Biochemist: The target is a D-2-hydroxyacid dehydrogenase from Actinomycetes.

Target sequence: MSTSPRLDRLAGRADITRVEAAELAGALPGADVLLVWDFTSDAVRRCWPGPGPRPGWVHTASAGVDRLLFPELVESDTVVTNARGVFDGPIAEYVAGLVLAVAKDLPGTWRRQREHRWEHRETRRVAGTRAVVVGSGPIGRRIARVLGALEVHAEVVGRRGREDDPEVGRIHAADTLPDLLPGADWVICAAPLTDATRGMFDAAAFARMRPGSCFVNIGRGGHVVEEDLIAALRSGRPAAAALDVFAKEPLPPDSPLWDAPGLLVSPHMSGDTLGWHEDLADRFQDAFELWVAGGTPPNTVDKRLGYPSGS

Starting minibinder: HELTLPERVAANGGKVPIVVLDPTPENAPVVLADMVKEYRRGSGDTDALVARAMEGLTPAQRERFLEALRE

Here is the predicted structure of the unmutated complex.
């Protein structure tokens, strides 16, 4: 496994200088962006340029930012971002895969292949459909962005509402979720499990979902009343579901969920990818695209608090 | 007196100057262990993750990595 980040996506976009701590002082004044891969080093503090030219953005490949919060950097305009939430990319890809698999009926196609059946049929477009993503943390935000790239209209629900969130614009308050469900083609749970979110997807919630809709849970098994989901699937509202998490894991072999109509079961694998080290570098490269476009990179740290603000 | 980001990019041939602070070979296993700690919190197969992380390490680096991982 490489100990340096692969930044191939930045080819032609960036002039990359790689240094170890001993050379940082000479390189740092010319940098617009500093990527701190050796986040155990004190070199950034020791070598910081002071009042002269300095990076506009420092990204660290760690969740902790303590070594970067020295007075000169804290008092500067330099933006600091961290690597917390490294699973948002892998999980968002998994959710997009589930959405496409349902819309394109990939399970039906694979079943026909096993039966040696050549049967033409039409499938659905995802473009123009509406998603409600429950959870406004890094995972939920990344799901909304990835679905947006597929031309899905994604709306994010968090504990508290915001009208002008810098990253996603409008975040709907959790108590408005019942009003959003009838208009959603995709309802996706990515919320943390709390007393307020436990069992939030019950018979009443499913009854509000539109016929033909799809429910996805990559949060925790405790978000869903599983017997209510089975009953809802039998009624066609929602018509499909994908669960990666369950009340009891491993899912018992005799669980009725194995045979529930329209249910895709996966074994708590949505965050598990090969090449996790590349995910850290990919997170920086994604943030770079937002930075050069004049936006605020995700995971921007409040330098006075020492952690990202918001939700 | 300070250039904007677009002005600095233009002055640098249309490219953003990025500096990467890489670990030394001696410190690389400590950095890698800290990354593995963060990633394994969401992984379903922790032993495979640790094994893959060690594949590129020398014997001395593996010892240092395992020591740092236990911290």

Structural biologist: Every structure and binding change here is computed by a model that assesses predicted interfaces, and none is measured.

Biochemist: In the first round, what happens to binding when the binder carries Ile18→Val and Arg52→Glu?

Structural biologist: Predicted binding stays about level, so the starting design remains the running best. On the binder's strand, Val18 keeps its backbone hydrogen bonds and still meets the target's Ala14, Val33 and Phe288, but no longer reaches Phe284. In the third helix, Glu52 gains a hydrogen bond to the target's Gly275 backbone but sits near the like-charged Glu278.

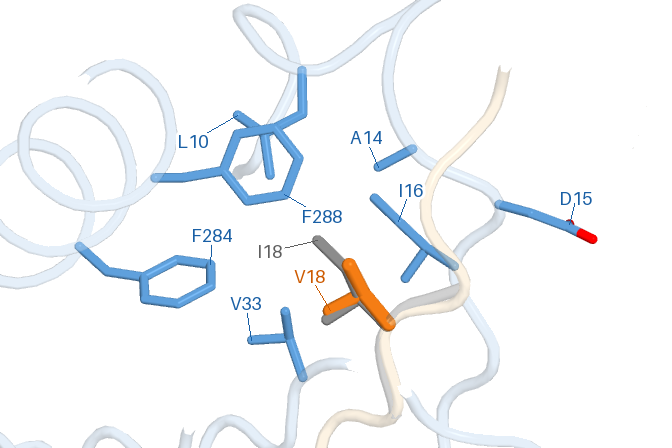
Ile18→Val beside the target's Val33, Phe284 and Phe288, with the old side chain gray, the new one orange and target residues blue. Only one of the repeated predictions is pictured each time, with dashes for its possible hydrogen bonds; the text follows the consensus of the predictions, so the two can differ.

Biochemist: Do Ala28→Leu and Met35→Tyr, in the second helix, improve, impair or maintain binding?

Structural biologist: They are predicted to impair it. Binder Met35 nestles among the target's Trp37, Phe39, Trp276 and Leu280. Tyrosine gives up Trp37 and Phe39 for Phe87 and a hydrogen bond to the Trp276 backbone, so a flexible chain may fit this aromatic patch better than a rigid ring. Binder Leu28 only grazes the target's Thr3, which alanine rests against.

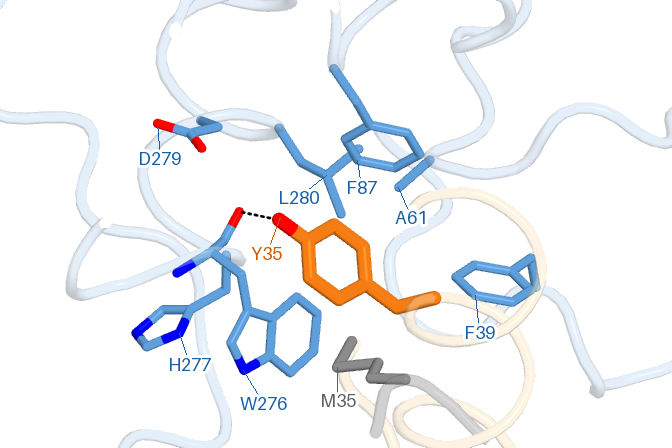
Met35→Tyr among the target's Phe39, Phe87, Trp276 and Leu280.

Biochemist: Do Leu21→Met and Val31→Asn weaken or strengthen the grip?

Structural biologist: They weaken the modelled grip, and the binder settles differently. At the strand's end, Met21 trades the target's Glu20 and Val36 for Asp38 and Ala43. Binder Val31 leans on the target's Asp38 and Phe39, whereas polar Asn31 finds no stable partner. Either edit could be responsible.

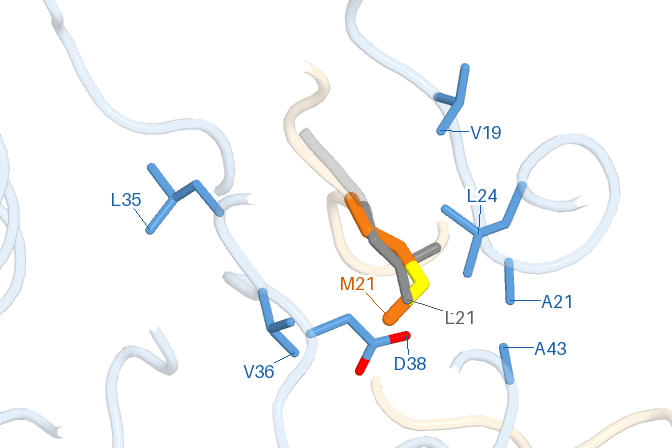
Leu21→Met near the target's Ala21, Leu24, Val36 and Ala43.

Biochemist: Should Leu5→Tyr with Asn12→Arg count as a gain of binding?

Structural biologist: No, the prediction is roughly neutral, and neither is kept. In the first helix, Tyr5 retains the target's Asp32 and Trp291, adding Val292 and a hydrogen bond to Asp32. Loop residue Arg12 forms a salt bridge with that aspartate, but binder Arg8 loses its own, so one bridge may simply replace another.

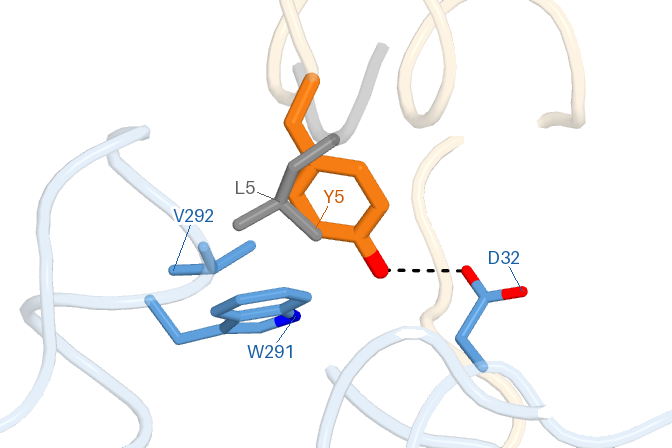
Leu5→Tyr with the target's Asp32, Trp291 and Val292.

Biochemist: Is the variant with Ala28→Val and Val30→Asp better, worse or the same as the running best?

Structural biologist: Worse, as computed. Binder Val28 touches the target's Thr3 as alanine does, and position 30 only brushes the target's Thr40 either way, so the direct contacts explain little. Nearby, binder Asn27 loses its hydrogen bond to Thr40, which may contribute.

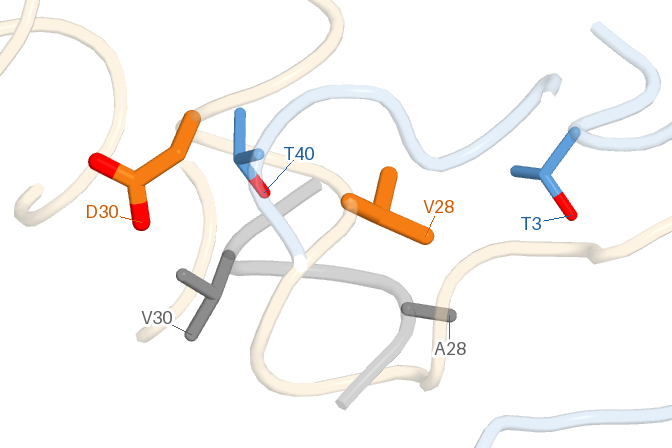
Ala28→Val and Val30→Asp with the target's Thr3 and Thr40.

Biochemist: Is a binder with Leu21→Tyr and Tyr39→Phe expected to keep, gain or lose binding?

Structural biologist: It is expected to lose binding. Binder Tyr21 actually reaches further, to the target's Ala43 and Val44, and hydrogen-bonds to Ser41. But in the second helix, Phe39 lets go of the target's Val86 and Trp276, holding Phe87 and adding Gly271. The missing hydroxyl may matter, or the larger ring at 21 may fit awkwardly.

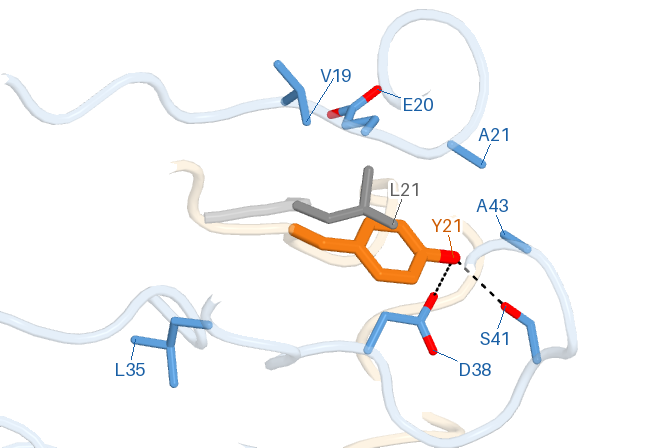
Leu21→Tyr near the target's Ala21, Asp38, Ser41 and Ala43.

Biochemist: What happens to binding with Pro17→Arg and Leu49→Met?

Structural biologist: Predicted binding improves, and this becomes the running best. Binder Arg17 keeps the strand pairing with the target's Asp32 and Val33 and adds a hydrogen bond from its backbone to Asp32, plausibly because it has the amide hydrogen proline lacks. In the third helix, Met49 keeps the target's Trp276, reaches Phe87 and makes a backbone hydrogen bond to Asp272. Binder Tyr39 also gains a bond to the target's Ala61 backbone. The edits share the credit.

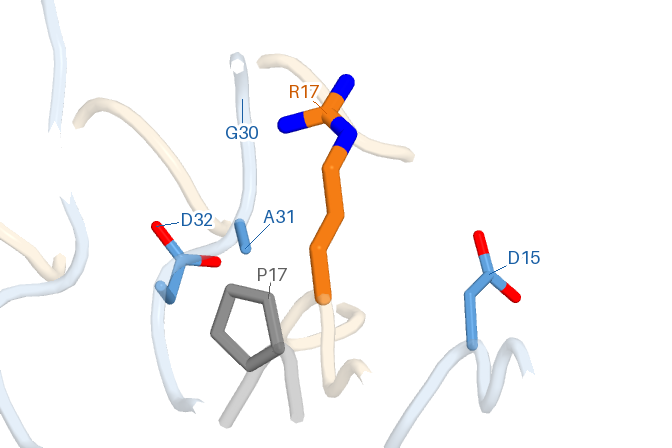
Pro17→Arg beside the target's Asp15, Ala31 and Asp32.

Biochemist: Do Arg17→Lys and Glu38→Arg improve, impair or maintain binding?

Structural biologist: They likely impair it in the model. Binder Lys17 makes the same backbone bonds as arginine, so suspicion falls on the second helix. There Glu38 hydrogen-bonds to the target's Ala63 backbone, while Arg38 merely skims that loop, and binder Tyr39 loses its bond to the target's Ala61.

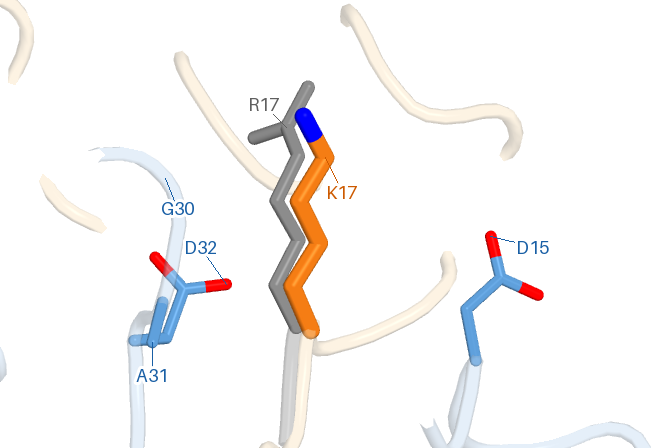
Arg17→Lys beside the target's Asp15, Ala31 and Asp32.

Biochemist: Do the loop edits Asn12→Ile and Arg41→Phe weaken or strengthen the grip?

Structural biologist: They weaken the predicted grip. Binder Ile12 exchanges a hydrogen bond to the target's Asp15 for contact with Asp32 and Trp291, and binder Arg8 loses its bridge to Asp32. Binder Phe41 keeps the target's Ile91 and adds Ile139 and Ile218. That extra hydrophobic contact apparently doesn't compensate for the polar bonds lost.

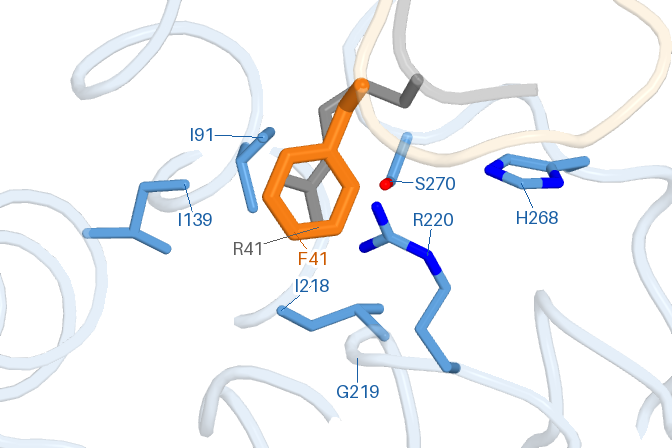
Arg41→Phe among the target's Ile91, Ile139, Ile218 and His268.

Biochemist: Is Val20→Ala with Asp22→Glu a gain-of-binding variant?

Structural biologist: No, computed binding is about unchanged, and the running best stands. Ala20 preserves the binder's strand pairing but loses the target's Pro5. Just past the strand, the longer Glu22 picks up Pro5 and forms a salt bridge with the target's Arg18, so the edits may offset each other.

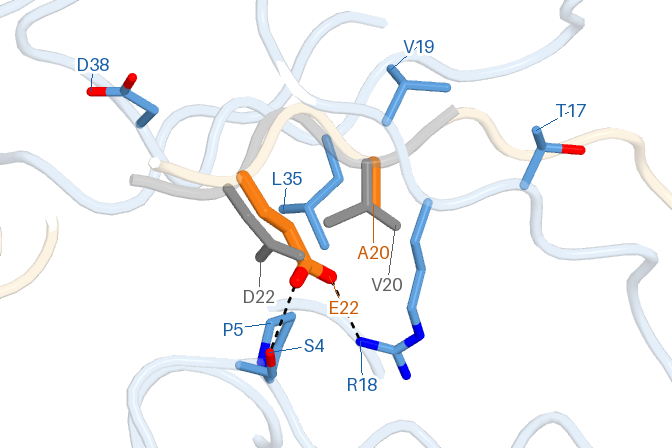
Val20→Ala and Asp22→Glu near the target's Ser4, Pro5 and Arg18.

Biochemist: Is the variant with Asp34→Lys and Ser43→Thr better, worse or the same?

Structural biologist: Better, by prediction, and it becomes the running best. In the second helix, Lys34 keeps the target's Phe39 and adds Thr40. It also removes a negative charge near the target's Asp38, which might help. Loop residue Thr43, like serine, hardly meets the target. Elsewhere, binder Asp22 bridges to the target's Arg18, and binder Arg41 gains a backbone bond to the target's Asp272, so the benefit may be partly indirect.

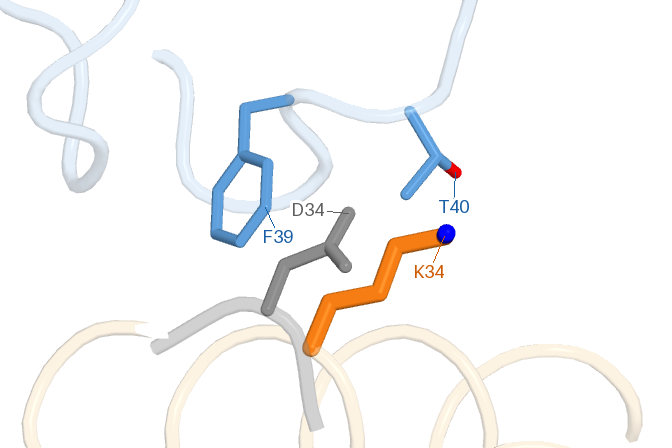
Asp34→Lys beside the target's Phe39 and Thr40.

Biochemist: Should we expect Ile18→Lys with Glu38→Tyr to keep, gain or lose binding?

Structural biologist: The model expects a large loss. Binder Lys18 abandons the target's Ala14, Val33 and Phe288 and lies against Leu10, Leu35 and Phe284, where burying a charge is probably costly. Binder Tyr38 still touches the target's Ala63 but lacks glutamate's hydrogen bond to it.

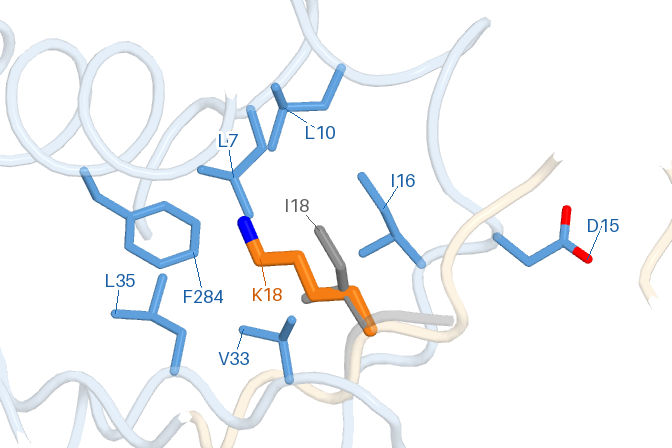
Ile18→Lys among the target's Leu10, Val33, Leu35 and Phe284.

Biochemist: What happens to binding when the binder carries Glu38→Arg and Tyr39→Ala?

Structural biologist: Predicted binding deteriorates. Binder Arg38 again misses the hydrogen bond to the target's Ala63. Binder Tyr39 spans the target's Val86, Phe87, Trp276 and Leu280 and bonds to the Ala61 backbone, while alanine retains only Phe87, presumably leaving a gap.

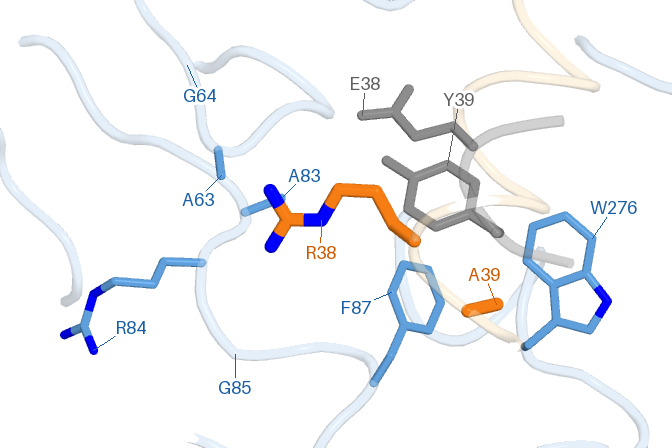
Glu38→Arg and Tyr39→Ala near the target's Ala63, Phe87 and Trp276.

Biochemist: Do Ile18→Gly and Val31→Ser improve, impair or maintain binding?

Structural biologist: They impair it severely in the prediction, and the binder repositions. Gly18 keeps its backbone bonds but has no side chain for the target's hydrophobic pocket, and binder Ser31 loses the target's Asp38 and Phe39. With valine tolerated at 18, and lysine and glycine both in large losses, that pocket seems to need a nonpolar side chain.

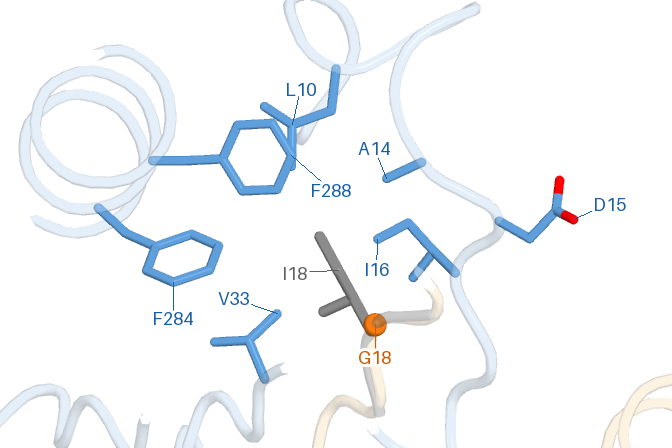
Ile18→Gly beside the target's Ala14, Val33, Phe284 and Phe288.

Biochemist: Do Asn27→Leu and Val36→Arg, in the second helix, weaken or strengthen the grip?

Structural biologist: They greatly weaken the modelled grip, and the binder sits differently. Leucine cannot make binder Asn27's hydrogen bonds to the target's Asp38 and Thr40, and Arg36 loses valine's contact with the target's Trp276. Neither new residue holds on to anything, which probably loosens the helix at both ends.

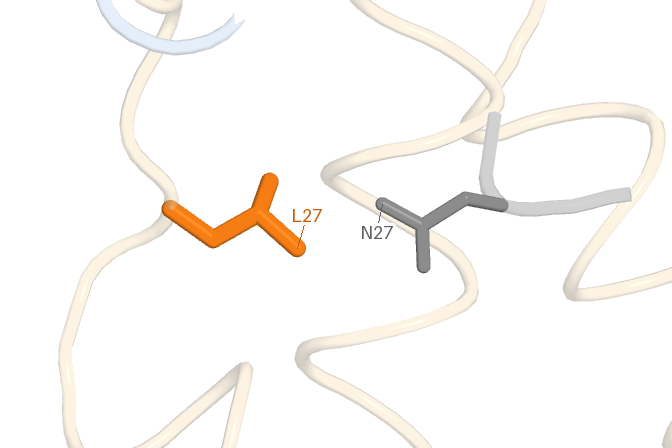
Asn27→Leu, with the old binder overlaid on the new pose and no target residue near enough to draw.

Biochemist: Does Leu21→Gly with Tyr39→Ser count as a gain of binding?

Structural biologist: No, it is predicted to lose binding. Binder Gly21 keeps its backbone bonds but gives up side-chain contact with the target's Glu20, Ala21 and Val36. Binder Ser39, like alanine, retains only the target's Phe87. Its hydroxyl does not reach the target's Ala61, suggesting that tyrosine's length matters.

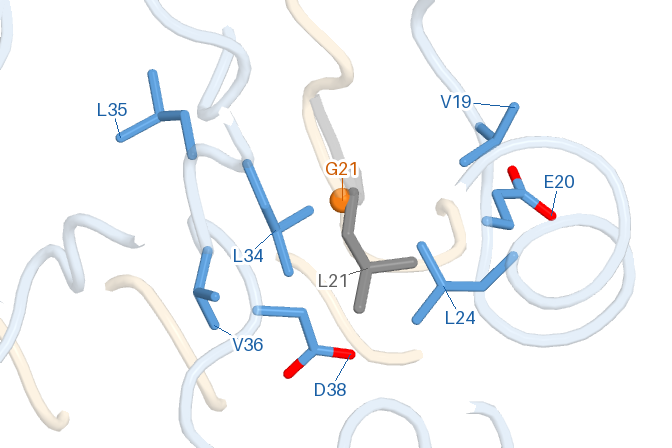
Leu21→Gly near the target's Glu20, Leu24 and Val36.

Biochemist: Is the variant with Glu2→Asp and Arg41→Glu better, worse or the same as the running best?

Structural biologist: Worse, as computed. Binder position 2 has no lasting contact either way. Binder Arg41 lies near the target's Arg220, so reversing the charge looks attractive. Yet Glu41 scarcely meets Arg220, and loses contact with the target's Phe87 and Gly271 and the backbone bonds to His268 and Asp272. Arginine may help seat this loop despite the like charge.

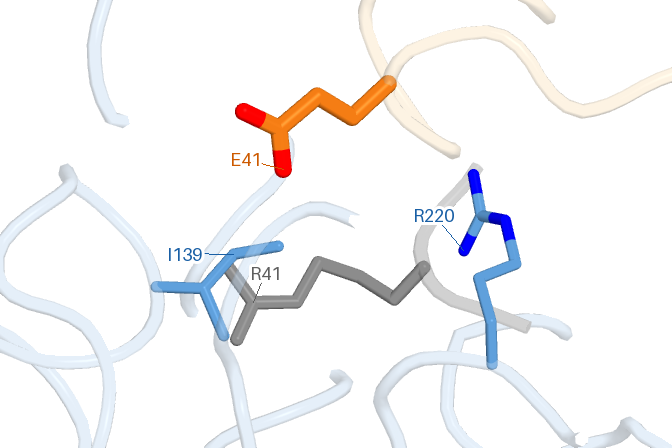
Arg41→Glu near the target's Ile139 and Arg220, with the old binder overlaid on the new pose.

Biochemist: Which design is best overall?

Structural biologist: The one carrying Pro17→Arg, Asp34→Lys, Ser43→Thr and Leu49→Met. It is predicted to bind far better than the start, with a confidently modelled interface.

Its sequence: HELTLPERVAANGGKVRIVVLDPTPENAPVVLAKMVKEYRRGTGDTDAMVARAMEGLTPAQRERFLEALRE

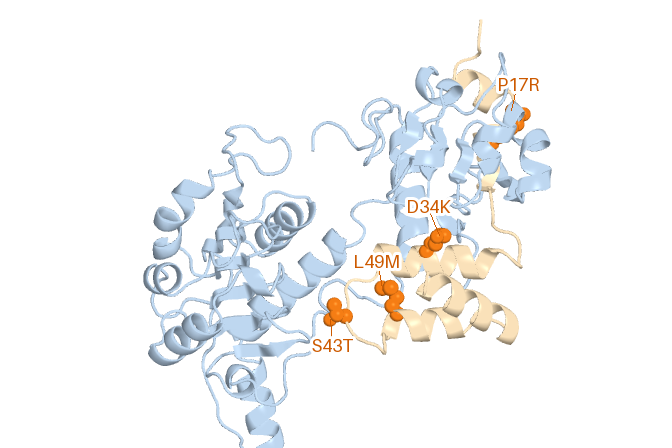
The final complex, with the target pale blue, the binder pale orange and side chains that differ from the start as orange spheres.

Biochemist: What does this target want from a binder?

Structural biologist: Edits come in pairs, so single preferences are inferences. The predictions favor a binder strand, residues 16 to 21, paired with target strands on both sides. It suits a free backbone amide at 17, isoleucine or valine at 18 for the pocket by the target's Val33 and Phe288, and leucine at 21.

Along the binder's second helix, they favor Asn27 and Glu38 for hydrogen bonds, small Ala28, and nonpolar Val31, Met35 and Val36 against the target's Phe39 or Trp276. Binder Tyr39 supplies both a ring for the target's Phe87 and Trp276 and a hydroxyl for Ala61. Lys34, Arg41, Thr43 and Met49 complete the favored binder.

They disfavor a charge or a cavity at binder position 18, polar residues at 31, small ones at 39, and replacing Asn27, Glu38 or Arg41. Added bulk brings no predicted benefit at 21 or 35, even where it makes new contacts.